# Side-chain changes in a minibinder against dephospho-CoA kinase

The binder covers a largely helical surface of dephospho-CoA kinase, where exposed leucine and isoleucine side chains lie among charged ones. The starting design, a 63-residue minibinder, meets it with two helices and their connecting loop. All structures and outcomes here are computed predictions, plausible but untested by experiment.

Target: MLLIGITGLAGSGKSTVAEYLRRRFGFEHLTLSDILIEEAIRRGLLNDRFNKNSEEVKLILSKLGNELRRKSGKNEIVALKMVEKIKKLNLERVCVDGFRSPEEVKVFKETFDNFFLILVDASKEIRFKRRKKLDPNLDLKELEEREKLDLENKGLKKVLDMADFKLDNNGSLEELYSQIEKLMNKLLEKT

Starting design: MTASELAVRAETSATLLRYFEESGDTSEDDATEYRLLQALYRRILRAMREAAAESRRTGIPLP

Co-folded model of the target and the binder:
């Protein structure tokens, strides 16, 4: 099995990389927050008709994640549950995003011999321009403040620093896809 | 956003508000998230009231 972790700041293009891996290389795409969604459904907090991108859903997933980490005493509990899920799926190619802490990355690196973490990188200017284009009502000052808190308080900077490879998404889609092709040729050759 | 979509979000937000209230967790992170959810719920309810008022004014049923 080839297992790829995808990390990067919001607006860097993580979803573009994941979709290209899925479409071009047959990867199954999983997100660590899927564990929290499944738990929320089991608790009756969400039904199958929710929009996972809505603000209220994001708030409950944050609260539920904090509750699970507090009650278990393990900052990596969501990653441990995802590892168990991946083992049961018996897939050849999986990519995972949504890493929030270095402990979660360590669980994957320690459990899977063929795991690689990829950083999708883009400048703040480009990332904020992309997000403003998708949501013109977006407050860029609030975004900058929220991003700073995520980097400082959630261990996200340490996750980014643990990447094995970097993809530069400051240019065209064609330039990004070319980098993905070269990286996949390298990683598939080693397996 | 349709009236149907607003109704689903209102129901979800109300369920989540009860979950926050019943958990008994007093952490600063939970308090902040609870206030954000309260503000969001009030915005959703206002949007629903405005859509209903517009429907009554125009005679056009809610989408």
């Amino acid at each position: 099995m080839l297992l790829i972790g995808i990390t990067g700041l919001a607006g860097s293009g993580k979803s573009t990389v994941a979709e290209y891996l899925r479409r071009r290389f047959g990867f199954e795409h999983l997100t660590l927050s899927d564990i929290l969604i499944e738990e929320a459904i089991r608790r009756g907090l969400l039904n199958d008709r929710f929009n996972k991108n809505s603000e209220e859903v994001k708030l409950i997933l944050s609260k539920l994640g904090n509750e699970l980490r507090r009650k278990s005493g393990k900052n990596e509990i969501v990653a441990l549950k995802m590892v168990e899920k991946i083992k049961k799926l018996n897939l050849e190619r999986v990519c995972v995003d949504g890493f929030r802490s270095p402990e979660e990355v360590k669980v994957f690196k320690e459990t899977f011999d063929n795991f690689f973490l990829i950083l999708v990188d883009a400048s703040k200017e480009i990332r904020f321009k992309r997000r403003k284009k998708l949501d013109p009502n977006l407050d860029l000052k609030e975004l900058e403040e929220r991003e700073k808190l995520d980097l400082e308080n959630k261990g996200l900077k340490k996750v980014l620093d643990m990447a094995d490879f970097k993809l530069d998404n400051n240019g065209s889609l064609e330039e990004l896809y070319s980098q993905i092709e070269k990286l996949m040729n390298k990683l598939l050759e080693k397996t | 956003m349709t009236a149907s979509e607003l109704a689903v979000r209102a129901e979800t937000s109300a369920t989540l508000l009860r979950y926050f209230e019943e958990s008994g967790d007093t952490s600063e992170d939970d308090a902040t998230e609870y206030r954000l959810l309260q503000a969001l719920y009030r915005r959703i309810l206002r949007a629903m009231r405005e859509a209903a008022a517009e429907s009554r004014r125009t005679g056009i049923p809610l989408p």

Each round alters the incumbent, the best design so far. Changes always refer to binder residues.

## Round 1: F20->P

F20, in helix 1, rests against target K63. For the F20->P variant, predicted binding strength shrinks sharply, and the model cannot place the binder reliably. Proline removes the aromatic ring and probably distorts the helix. The starting design remains the incumbent.

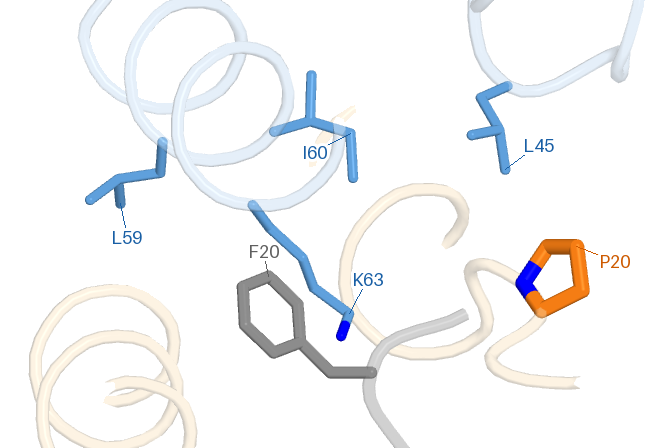
F20->P overlaid on the earlier pose near target L59, I60 and K63, with the old side chain gray, the new one orange and target residues blue. Dashes in these pictures mark polar contacts in a single prediction; some don't hold up in repeat predictions, and the text doesn't count them.

## Round 2: T12->M + D30->W + L37->T

T12 touches target E56, D30 forms a salt bridge with target K63, and L37 contacts target E56 and L59. Modelled binding is far down on the incumbent, with no dependable pose. Added bulk, lost charge or reduced nonpolar contact could each be responsible. None of the changes is kept.

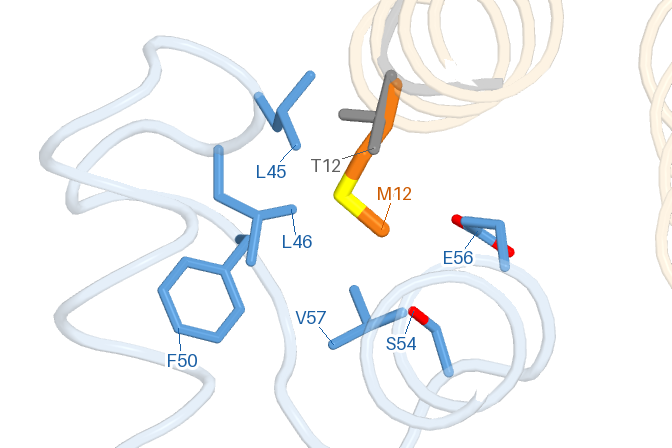
T12->M overlaid on the earlier pose near target L45, L46 and E56.

## Round 3: Y19->W + F20->Q + I44->L

Y19 hydrogen-bonds to target R43 and E67 and lies against L45, I60 and K63. F20 meets target K63, and I44 grazes target E56. The combination compromises predicted affinity and is dropped.

W19 contacts target L45, K63 and L64 but makes neither hydrogen bond. Q20 still reaches K63, L44 has no lasting contact, and binder D30 loses its salt bridge. The missing polar links may explain the decline, though no change is isolated.

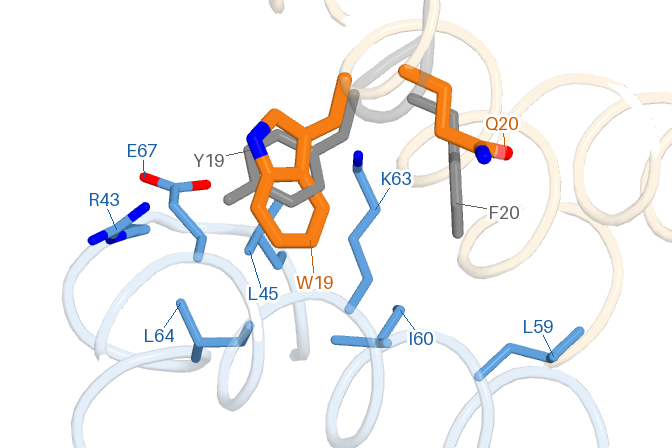
Y19->W + F20->Q beside target R43, L45, K63, L64 and E67.

## Round 4: R9->L + L16->H + L36->M

R9 forms a salt bridge with target E56, L16 touches target E56 and I60, and L36 meets target L59. In the model, this mutant looks like a large step backward and has no settled pose. Losing the charge pair is one possible cause among several. The incumbent stands.

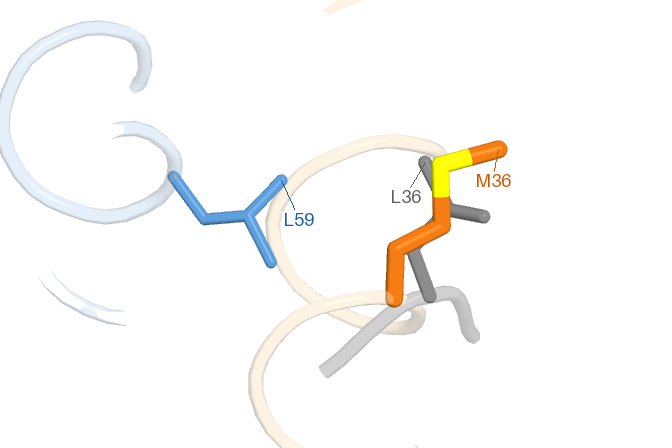
L36->M overlaid on the earlier pose beside target L59.

## Round 5: R9->S

This change alone replaces the helix 1 arginine paired with target E56. Predicted binding weakens, and the binder's placement becomes uncertain. Serine, like leucine in round 4, has no positive charge, which suggests that the salt bridge helps anchor the helix. R9 stays.

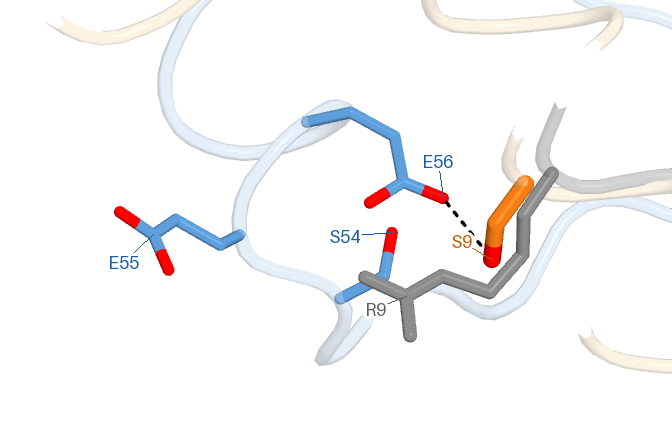
R9->S near target S54, E55 and E56.

## Round 6: S13->R + D25->E + L36->V

S13 brushes target E56, the loop residue D25 pairs with target R70, and L36 contacts target L59. Computed binding falls far below the incumbent's, without a reliable pose. Glutamate preserves the loop's charge, while arginine may crowd the interface and valine suits helices poorly, but the cause is unresolved. All are discarded.

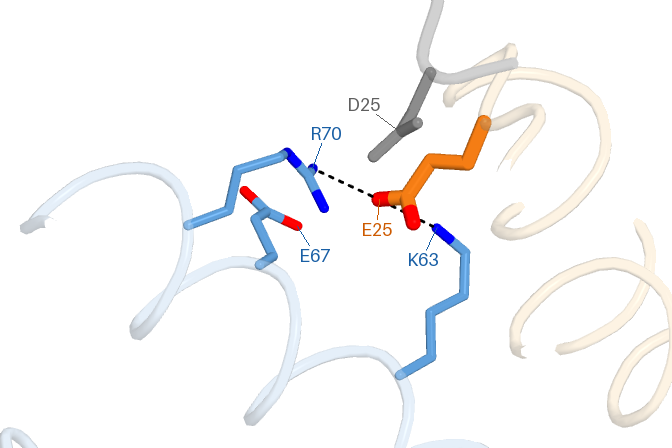
D25->E near target K63, E67 and R70.

## Round 7: L37->R

L37, in helix 2, sits against target E56 and L59. The change severely compromises predicted affinity and leaves the pose undetermined. Although arginine could in principle pair with E56, this position probably needs leucine's nonpolar fit, which threonine in round 2 also lacks. L37 is retained.

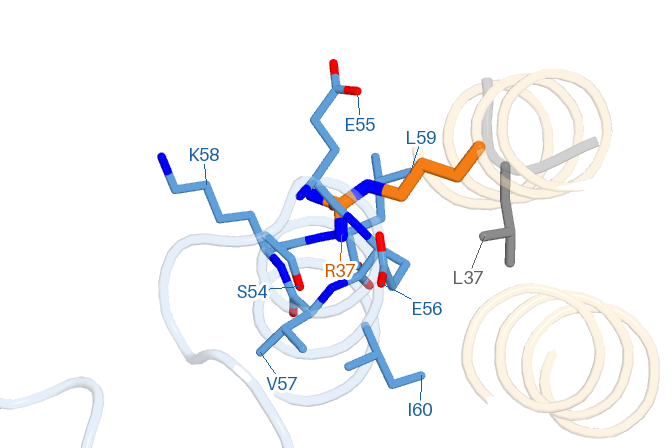
L37->R overlaid on the earlier pose near target E55, E56 and L59.

## Round 8: L16->G

L16, in helix 1, presses against target E56 and I60. The glycine mutant looks like a large improvement in the model and becomes the incumbent.

G16 only skims target I60. Binder E11 gains a hydrogen bond to target N47, and D25 gains one to K63 involving the backbone. Y19 picks up target L64 while losing its bond to target R43. Glycine usually destabilizes helices, but here removing bulk probably lets helix 1 seat better. The bulky histidine of round 4 would offer no such relief.

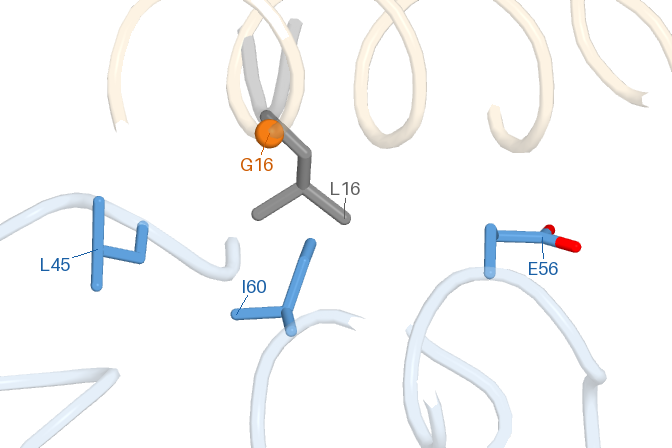
L16->G beside target L45, E56 and I60.

## Round 9: Y19->Q

Y19 now lies against target L45, K63 and L64 and hydrogen-bonds to E67. Predicted binding strength drops steeply, and no trustworthy pose emerges. Tyrosine seems suited because it combines a ring with a well-placed hydroxyl. Glutamine lacks both, and the tryptophan of round 3 supplies only the aromatic surface. Y19 stays.

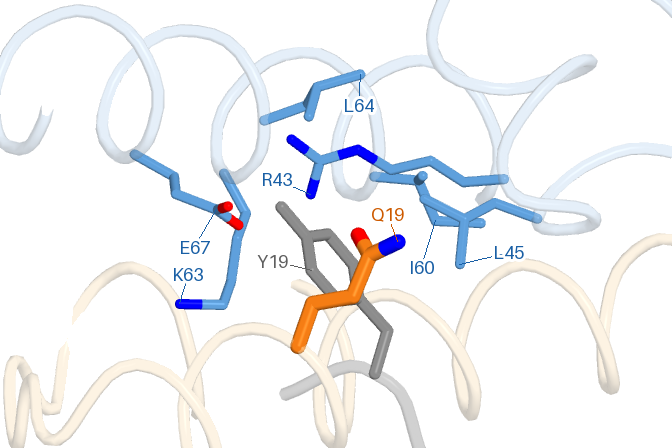
Y19->Q overlaid on the earlier pose near target L45, K63, L64 and E67.

## Round 10: V8->N + D29->E + A39->G

V8 contacts target R49, D29 lightly touches target N66, and A39 has no persistent partner. Modelled binding is up on the incumbent, and all three changes carry forward.

N8 keeps the R49 contact and hydrogen-bonds to target N47 and the R49 backbone. The longer E29 hydrogen-bonds to target N66, touches L149 and forms a salt bridge with K154. G39 just reaches target E142. Binder T32, L36 and L40 gain contacts with target E145, R146 and N137, respectively, while the E11 and D25 hydrogen bonds from round 8 disappear. The wider footprint plausibly explains the gain, but no single change can claim it.

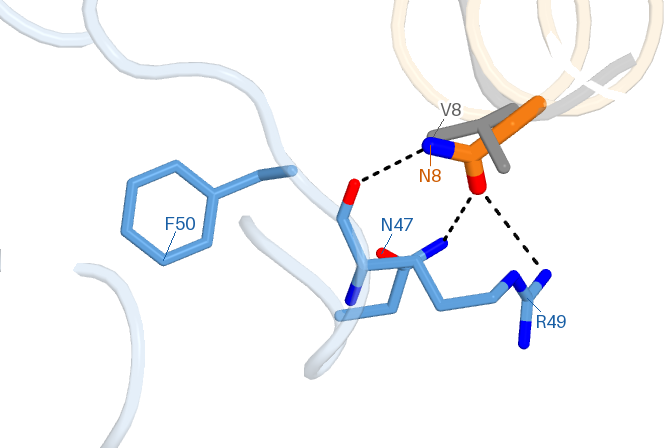
V8->N beside target N47, R49 and F50, with the old binder overlaid on the new pose.

## Round 11: E11->Q

E11 now makes only glancing contact with target N47. The change spares predicted affinity. Q11 brushes target N47 and R49, suggesting a peripheral position where charge matters little. The incumbent is unchanged.

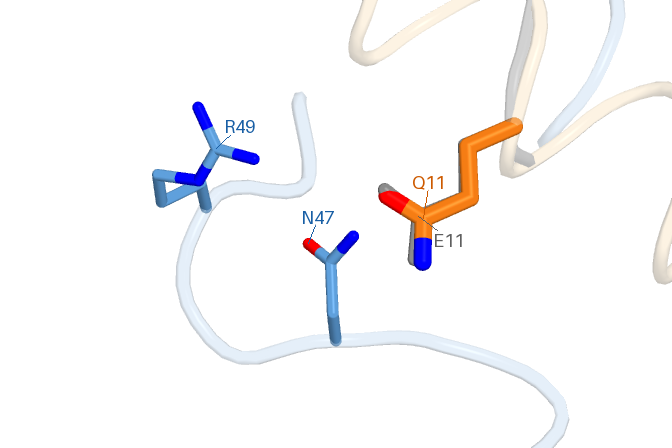
E11->Q near target N47 and R49.

## Round 12: E22->A + D30->T + I44->T

E22 has no regular partner, D30 pairs with target K63, and I44 touches target N137. In the model, this mutant looks like a wash and is not adopted.

A22 stays clear of the target, T30 touches K63 without a salt bridge, and T44 hydrogen-bonds to N137. Binder F20 and L36 gain target L59, while L40 loses N137. Either these exchanges are minor or they cancel.

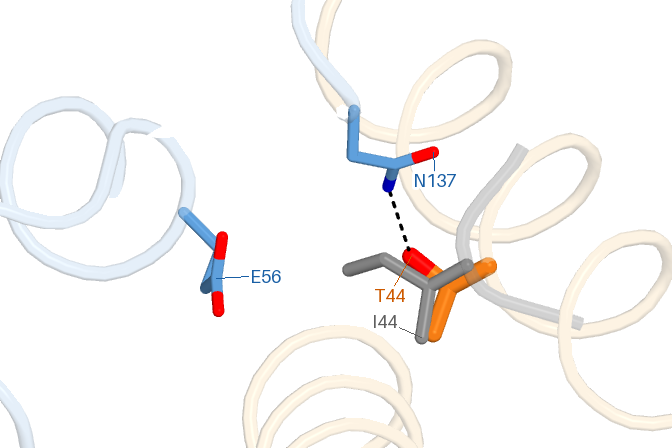
I44->T near target E56 and N137.

## Round 13: E11->R + E33->L + I44->T

E11 grazes target N47, and I44 meets target N137. E33 contacts target L59 and L149, hydrogen-bonds to S62 and pairs with K154, but sits near the like-charged D150. Predicted binding strength holds about level, so the incumbent stays.

R11 approaches the positive target R49, L33 rests on S62 and L149, and T44 again bonds to N137. Binder D30 adds a hydrogen bond to target N66. Leucine sheds a repulsion along with E33's polar bonds, so gains and losses may balance.

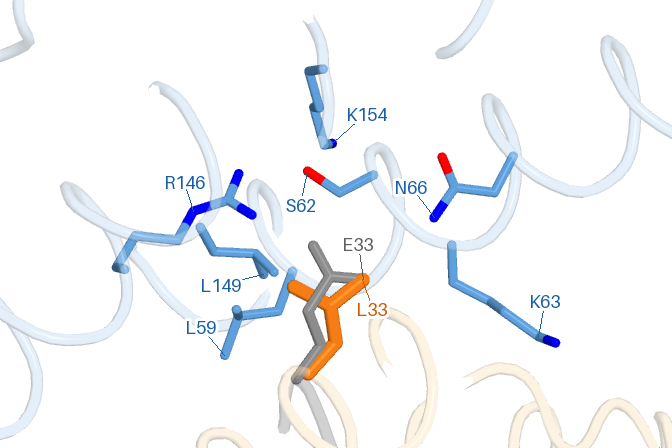
E33->L among target L59, S62, L149 and K154.

## Round 14: R9->A + S13->A + L36->E

R9 now bridges target E56 and D135, S13 skims target E56, and L36 lies against target E142 and R146. Computed binding is far down, with no stable placement, and the changes are dropped. Removing the arginine's charge is a likely contributor, consistent with round 5, though the other changes may add to the loss.

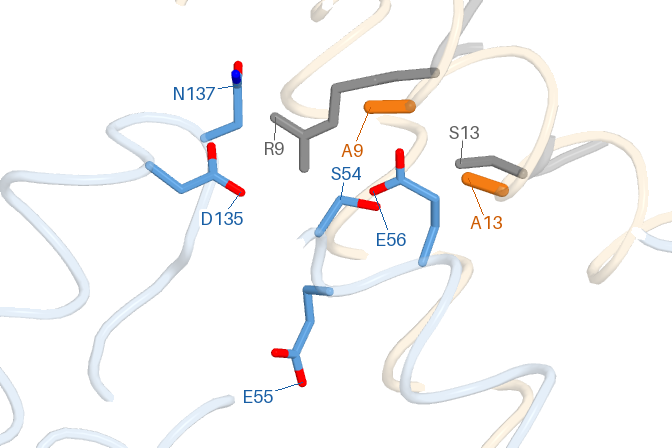
R9->A + S13->A overlaid on the earlier pose near target E56, D135 and N137.

## Round 15: F20->L

F20 still rests against target K63. The change compromises predicted affinity and is not kept.

L20 retains that contact, but binder E33 loses target L149, and L40 and I44 lose target N137, while L36 gains L59. The aromatic ring, also absent from the proline and glutamine variants, may help position both helices, although the local contacts do not show how.

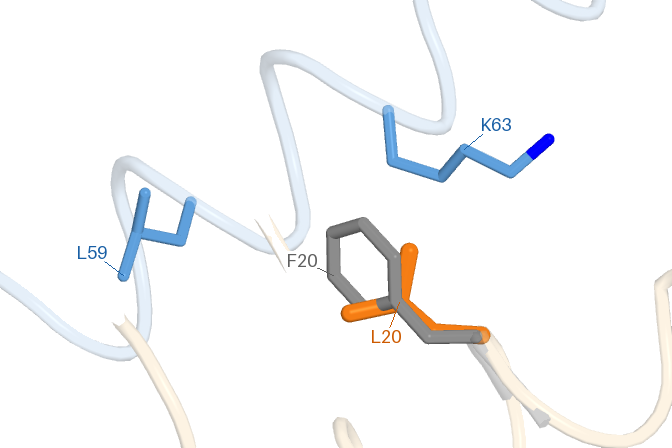
F20->L beside target L59 and K63.

## What the target wants from a binder

The best design comes from round 10 and carries V8->N + L16->G + D29->E + A39->G. Its modelled interface is confident, and it is predicted to bind far better than the start.

Final design: MTASELANRAETSATGLRYFEESGDTSEEDATEYRLLQGLYRRILRAMREAAAESRRTGIPLP

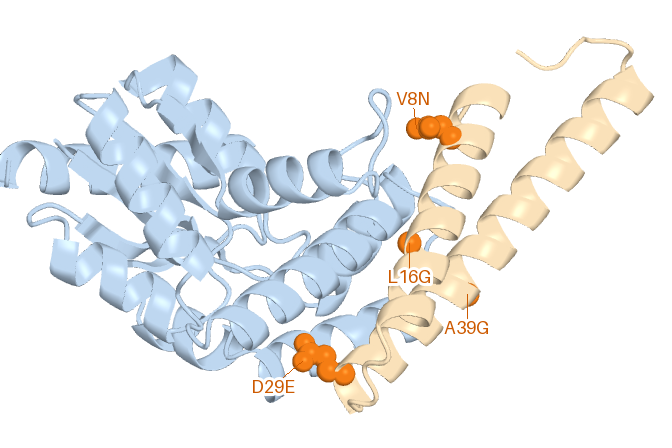
The final complex, with the target pale blue, the binder pale orange and side chains that differ from the start as orange spheres.

On binder helix 1, the predictions favor arginine at 9 for target E56 and D135, minimal bulk at 16 opposite I60, tyrosine at 19 for L45, L64 and E67, and phenylalanine at 20 against K63. On helix 2, they favor leucine at 37 beside target L59. They also favor N8, E29 and G39 as a set, with the first two supplying polar links to target N47, R49, N66 and K154.

Binder positions 11, 22, 30, 33 and 44 appear more tolerant, although only 11 is tested alone. The predictions argue against removing the charge at 9, restoring leucine at 16, replacing the aromatic residues at 19 or 20, and introducing arginine at 37.